User: The target is a DUF6934 family protein from Sphingobacteriaceae, possibly one domain of it: MNKERYGYISDASGMDFEFFSEGPKGKIKKVVAFTPQNIKIVGRIVYNLGFGDLNPNTGDIDDLSVSNNNDRDKVLATVAALTWEFTFHHPYAFVHARGSTISRTRLYQIAISANLNELKKVFYIYGFKDDEWSEFEKNVNYVAFIALRRL

The starting binder is a nanobody, numbered sequentially along its chain: QVKLEESGGGSVQAGGSLRLSCAASGHVKSRLIRGWFRQVPGKEREGVARILIPPPLLWYADSVRDRFTISQDNAKNTVYLQMNSLKLEDTAIYYCTLGSILTDEDSEDSMVWGQGTQVTVSS

The two are predicted to dock like this:
């Protein structure tokens, strides 16, 4: 990925990551987690990508929060870089993502579409629409995404 | 409407080889997973081999690993199963299947199934 991004810290498992968004509201902690799902595709494990703010009361990722730090593109580039790093260590795994809201899912769609040529060099990308998975295409509104590292 | 045309079955002596073919036509765009199941009469069907398209990501049952090879010809919408070093226990009806990414490899209800082709291995 050739976009500006934040630095990040990984936990010992390599499954949980954190970074700080920096902007008008100061530092805002963002968390990314890859959680194995009880689903396989051609014998490969599917991981769910969770992204958002850490809920201090539950320890869960709160992806309903919207950062007001005016750094949306930099944040999304950081998440893509984390997905690239995760899949380097899990080269046969699928990564599933969807937003908790239609607006969050649309945000993922816009980011993938804007960077599709670069992302296709390193990932196979699939979108879910009308109860079917297919290869990701621009100008199609999907409700969920799956990525697989090329190689 | 999706149509599957299977071919290549038959009888062979143990240690021999057969090549199964499955040509698909119709609305196959969302059918990214293709493969083969087999069934011995009186037993449950079992998965043999699967391929995701794209990319050509492969899966084999342990009982056929290193003996069977699944492959695909994108231009012809045809998937192949090369079966080498055949054993008596490989005798079964072999079914070509098409499925989507959401399809569990054991799920039968979301797949398109061929009519089946008999493979018989004799000593």
């Amino acid at each position: 990925m050739n976009k500006e991004r934040y630095g990040y810290i990984s936990d010992a498992s390599g499954m949980d990551f954190e970074f700080f968004s920096e902007g008008p509201k100061g530092k805002i902690k963002k968390v990314v987690a890859f959680t194995p799902q009880n689903i396989k595709i051609v014998g490969r494990i599917v991981y769910n990508l969770g992204f958002g703010d850490l809920n201090p009361n539950t320890g869960d990722i709160d992806d309903l929060s919207v950062s007001n730090n005016n750094d949306r593109d930099k944040v999304l580039a950081t998440v893509a870089a984390l997905t690239w790093e995760f899949t380097f260590h899990h080269p046969y795994a699928f990564v599933h993502a969807r937003g908790s809201t239609i607006s969050r899912t649309r945000l993922y769609q816009i980011a993938i579409s804007a960077n599709l040529n670069e992302l296709k060099k390193v990932f196979y990308i699939y979108g879910f629409k009308d109860d079917e998975w297919s290869e990701f295409e621009k100008n199609v509104n999907y409700v969920a995404f799956i990525a697989l590292r090329r190689l | 409407q999706v149509k599957l045309e299977e071919s290549g079955g038959g009888s062979v002596q143990a240690g021999g080889s057969l090549r199964l073919s499955c040509a698909a036509s119709g609305h196959v765009k969302s059918r990214l997973i293709r493969g083969w199941f087999r069934q011995v009469p009186g037993k449950e069907r079992e998965g043999v081999a699967r391929i995701l398209i794209p990319p050509p990501l492969l899966w084999y049952a342990d009982s056929v690993r290193d003996r069977f090879t699944i492959s695909q010809d994108n231009a012809k919408n045809t998937v192949y199963l090369q079966m080498n070093s055949l054993k008596l226990e490989d005798t079964a009806i072999y079914y070509c299947t098409l499925g989507s990414i959401l399809t569990d490899e054991d799920s039968e209800d979301s797949m398109v199934w061929g009519q089946g082709t008999q493979v018989t291995v004799s000593s």

Where does it sit?

Reply: It lies mostly against the target's strands. Its CDR1 reaches target E132, its CDR2 covers target V42, F94, Y124 and L148, and its CDR3 meets target I41, Y126 and W133. Every structure and binding outcome here is a prediction from a modeled interface, not a measurement. Each mutant is built on the best design so far, called the template, and compared with it.

User: Is the P54S mutant worth pursuing for binding?

Reply: Yes, it is predicted to bind better, and it becomes the template. In CDR2, proline rests against target Y124 and E135, with a backbone hydrogen bond to Y126. Serine keeps that bond and trades the packing for a hydrogen bond to E135, whose carboxylate plausibly prefers a polar neighbor. Binder H27 also gains a hydrogen bond to target E132.

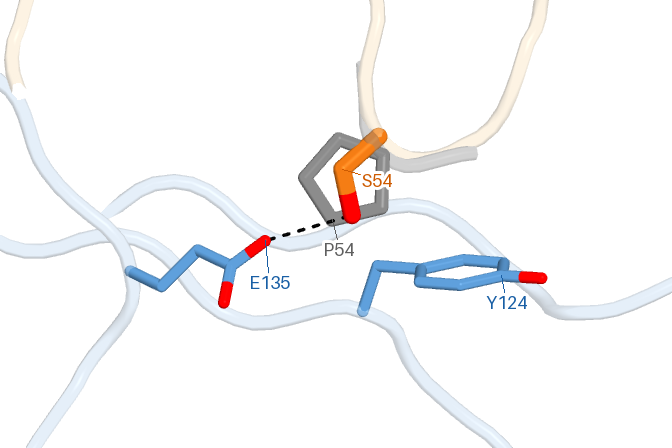
P54S beside target Y124 and E135, with the old side chain gray, the new one orange and target residues blue. Dashes in these pictures mark polar contacts in a single prediction; some don't hold up in repeat predictions, and the text doesn't count them.

User: Does the mutant with L32M and L102A bind more tightly than the template?

Reply: No, predicted binding is essentially unchanged, so the template stays. In CDR1, methionine leans on target Y126 just as leucine does. In CDR3, L102 nestles among target I41, V46, W133 and I146, whereas alanine only grazes I39 and W133. The contacts don't explain why losing that hydrophobic packing costs so little.

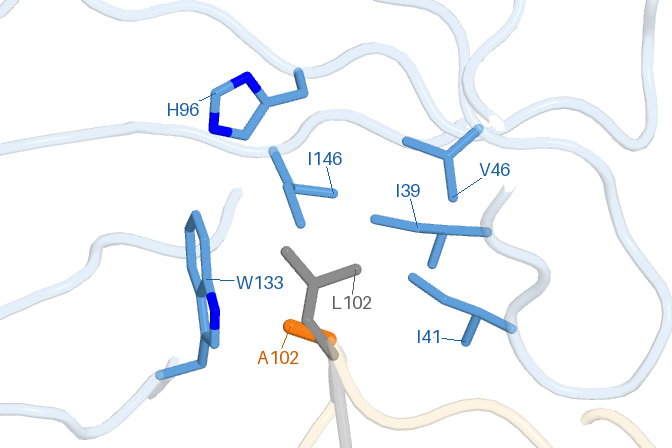
L102A near target I41, V46, W133 and I146.

User: Assume P55H and W59L are introduced. Is binding predicted to drop?

Reply: Yes, it is predicted to drop sharply. In the template's CDR2, P55 lies against target Y124 and L148, and W59 covers target V42 and G43. The mutant has no reliable modeled placement. Losing proline's rigidity or tryptophan's broad face could be responsible, but the two effects can't be separated.

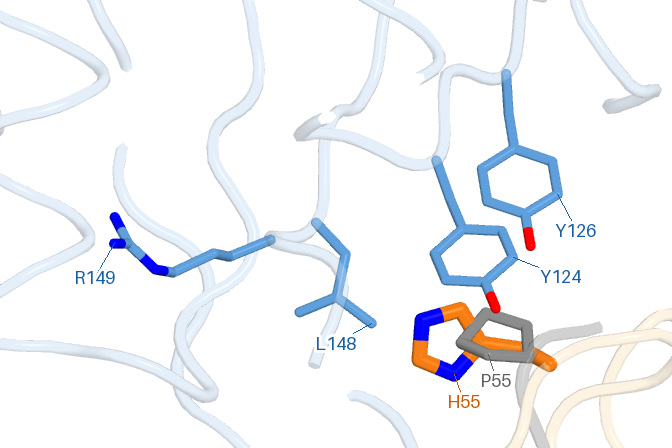
P55H near target Y124, Y126 and L148.

User: True or false: S54A with L57V strengthens binding.

Reply: False; predicted binding gets weaker. Alanine keeps the backbone bond to target Y126 but has no hydroxyl for E135. Valine, also in CDR2, still touches target V42 and R44 with a shorter side chain. Binder H27 loses its bond to target E132, while binder I101 gains a backbone bond to target W133. Either edit could account for the decline.

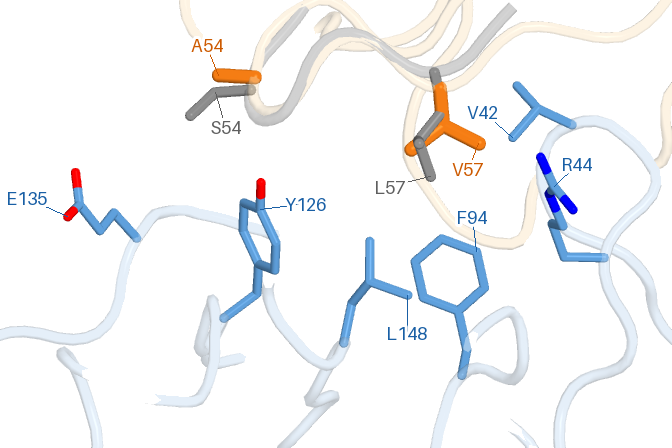
S54A and L57V with target V42, R44, Y126 and E135.

User: Is the mutant with R50K and P55L worth pursuing?

Reply: No, it is predicted to bind far worse. Binder R50, in CDR2, only brushes target V42, and lysine preserves its charge. Leucine replaces the proline ring that sits against target Y124 and L148. No dependable bound arrangement emerges, so there are no new contacts to interpret, and neither edit can be singled out.

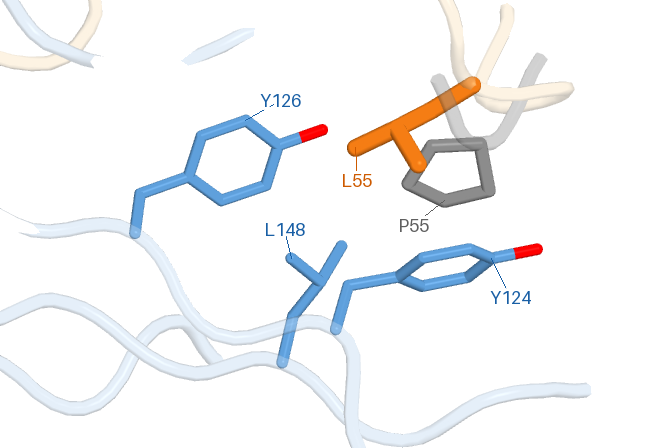
P55L beside target Y124, Y126 and L148.

User: With I101L and E105D, does the binder hold the target more tightly than the template does?

Reply: Yes, it is predicted to bind more tightly, and both CDR3 edits enter the template. Leucine keeps isoleucine's contacts with target Y126 and W133 and exchanges I41 for I146.

At binder position 105, glutamate merely skims target V42 and G43. Aspartate settles against target K40, I41 and V42, pairs backbone to backbone with K40, and hydrogen bonds to the backbone of V42 and G43. Its shorter reach may suit that turn, though the gain belongs to the two edits together.

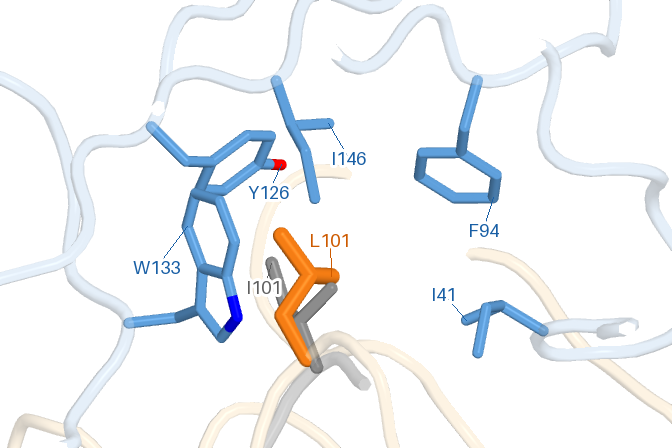
I101L among target I41, Y126, W133 and I146.

User: Suppose S100P and L102G go in. Is binding expected to fall?

Reply: Yes, it is predicted to fall, so neither is kept. Binder S100 lightly touches target W133, and proline makes no lasting contact. Glycine gives up L102's packing on target I41, V46, W133 and I146, only grazing I41 and W133. Binder L57 picks up target L148. Since the mutant carrying L102A holds level, altered CDR3 backbone flexibility may matter beyond the lost packing.

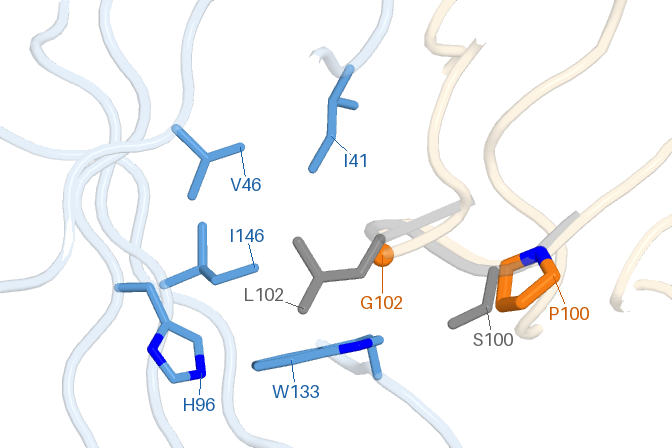
S100P and L102G near target I41, V46, W133 and I146.

User: True or false: L57H improves binding.

Reply: False; predicted binding gets much weaker. Leucine sits against target V42 and R44, while histidine leaves both for L148. Binder L102 also loses contact with target I41. A flat, polar ring seems a poor substitute for leucine here, and the disturbance extends into CDR3.

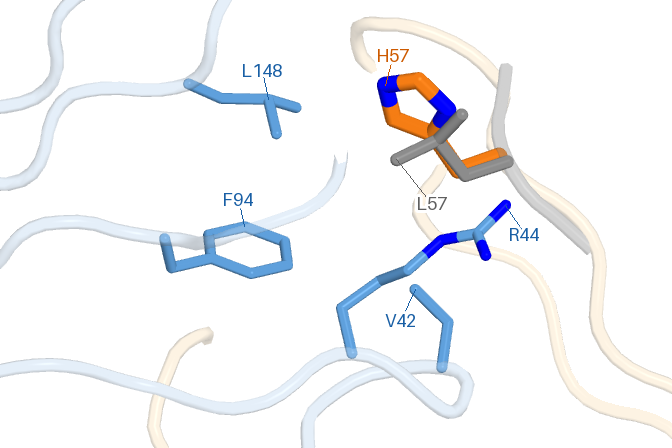
L57H with target V42, R44, F94 and L148.

User: Is combining L101Y and D105N worthwhile for binding?

Reply: No, the mutant is predicted to bind worse. Tyrosine leaves leucine's place among target Y126, W133 and I146 and lies against F128 and D131. Asparagine loses aspartate's hydrogen bonds along target K40 to G43 and only brushes N38 and I39. Binder L32 gains contact with target S134. The binder appears to shift, perhaps through the added bulk, the lost charge or both.

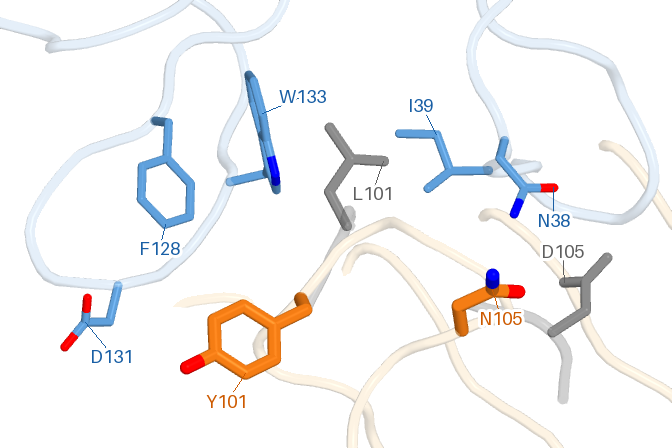
L101Y and D105N with target N38, I39, F128 and D131, the old binder laid onto the new pose.

User: Does the R50Y mutant bind more tightly than the template?

Reply: No; predicted binding is far weaker. Arginine has only a glancing contact with target V42, yet with tyrosine the binder finds no convincing position. So small a contact doesn't explain the loss. R50 may support the shape of the binder's own loops.

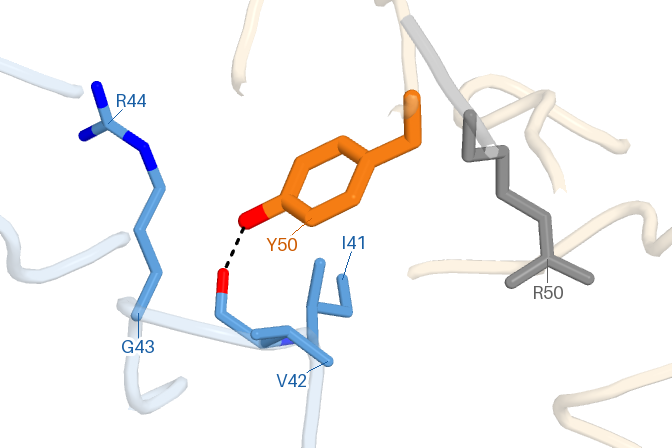
R50Y near target I41, V42, G43 and R44.

User: Assume P55L is introduced alone. Is binding predicted to drop?

Reply: Yes, it is predicted to drop steeply. Leucine keeps proline's contact with target Y124 but swaps L148 for Y126. Binder S54 loses its backbone bond to target Y126, and binder L52 comes off target V42. New contacts, from binder I33 to target V42 and binder L57 to target F94, don't compensate. Proline probably holds CDR2 in shape, and this edit could by itself explain the result of pairing it with R50K.

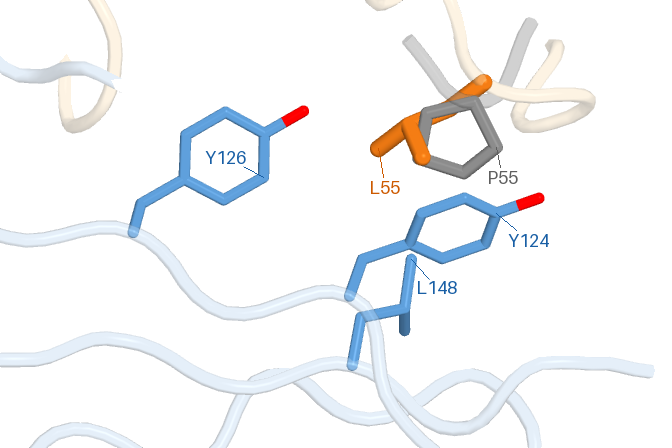
P55L against target Y124, Y126 and L148.

User: True or false: L57T strengthens binding.

Reply: False; predicted binding weakens. Threonine touches the same target residues as leucine, V42 and R44, so the contact partners alone don't explain it. Being shorter and more polar, it likely covers them less well. That would fit the decline of the mutant carrying the similarly shaped valine.

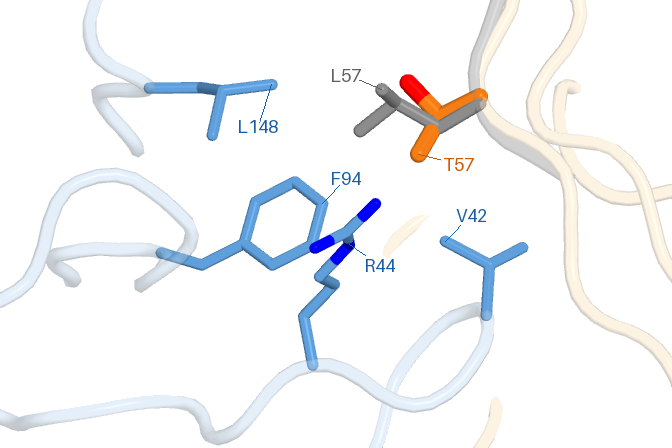
L57T with target V42, R44, F94 and L148.

User: Is the mutant with P55L and D105R worth pursuing?

Reply: No, it is expected to bind far worse, with no trustworthy placement on the target. It removes the proline beside target Y124 and L148, and puts a long, positive side chain where aspartate bonds to the backbone of target V42 and G43. P55L is very damaging on its own, so this says little about arginine.

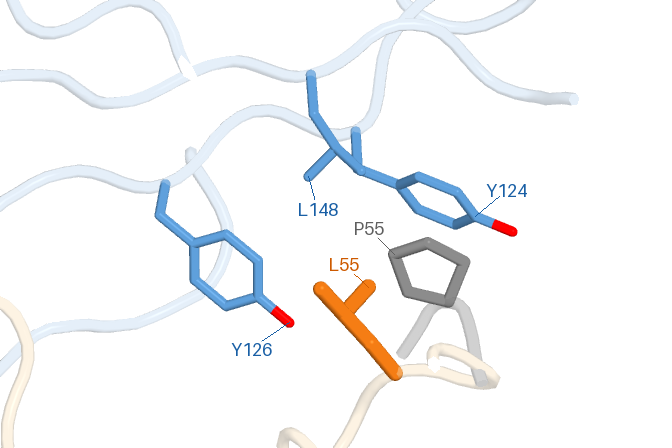
P55L near target Y124, Y126 and L148.

User: Do I33N and L101W together give tighter binding than the template?

Reply: No; predicted binding is much weaker, and the model can't place the binder with confidence. In the template, CDR1's I33 rests on target I41, and L101 fits among target Y126, W133 and I146. Asparagine brings polarity to a hydrophobic contact and tryptophan may crowd its neighbors, but neither is tested alone.

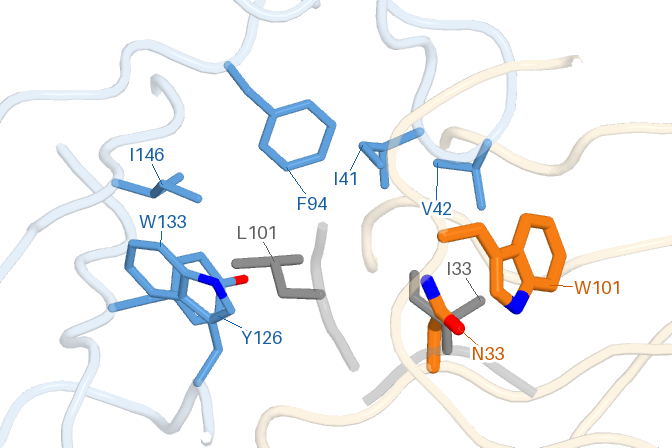
I33N and L101W near target I41, Y126, W133 and I146, the mutant laid onto the earlier design's pose.

User: Suppose S54Y is introduced. Is binding expected to drop?

Reply: No, it is predicted to stay level, and the template keeps serine. Tyrosine preserves the backbone bond to target Y126 and a hydrogen bond to E135. It adds packing on Y124 and E135 and a hydrogen bond to R150, with no clear benefit. The bond to E135, shared by serine and tyrosine but missing with proline and alanine, may matter more than size.

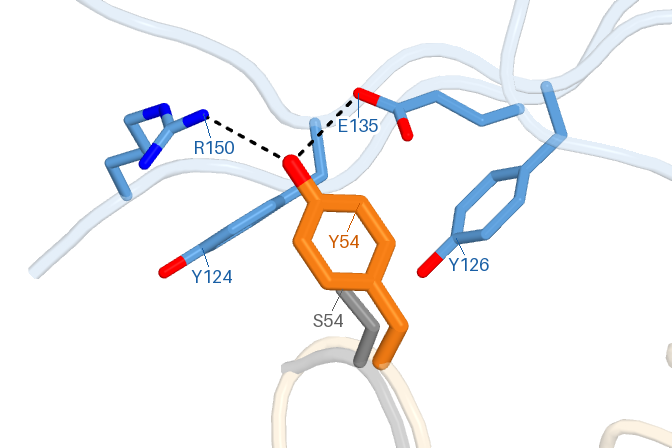
S54Y with target Y124, Y126, E135 and R150.

User: Which design comes out best, and what does this target want from a binder?

Reply: The best carries P54S, I101L and E105D: QVKLEESGGGSVQAGGSLRLSCAASGHVKSRLIRGWFRQVPGKEREGVARILISPPLLWYADSVRDRFTISQDNAKNTVYLQMNSLKLEDTAIYYCTLGSLLTDDDSEDSMVWGQGTQVTVSS

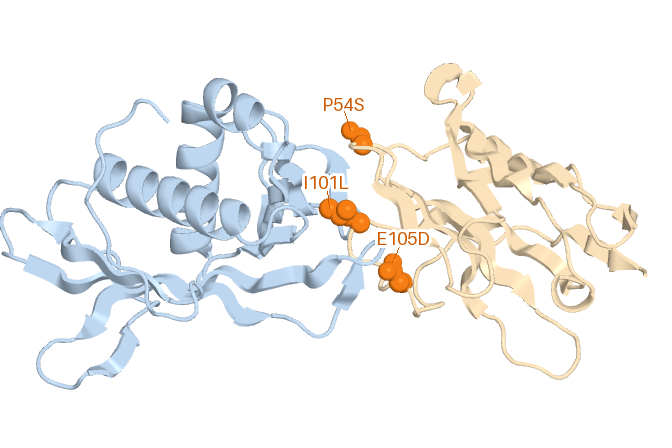
The whole final complex, with the target pale blue, the binder pale orange and side chains that differ from the start as orange spheres.

It is predicted to bind far better than the starting nanobody, though its modeled interface is only moderately certain.

In CDR2, the predictions favor a hydrogen bond donor at 54 for target E135, proline at 55 against target Y124 and L148, and leucine at 57 against target V42 and R44. In CDR3, they favor leucine at 101 among target Y126, W133 and I146, together with aspartate at 105 along target K40 to G43. Binder L102 makes broad hydrophobic contact, although alanine is tolerated there alongside L32M.

The clearest things to avoid are leucine at 55, histidine or threonine at 57, and tyrosine at 50. Large aromatics at 101 and replacements for binder I33, W59 or D105 also fare poorly in the predictions, but those warnings rest only on paired edits.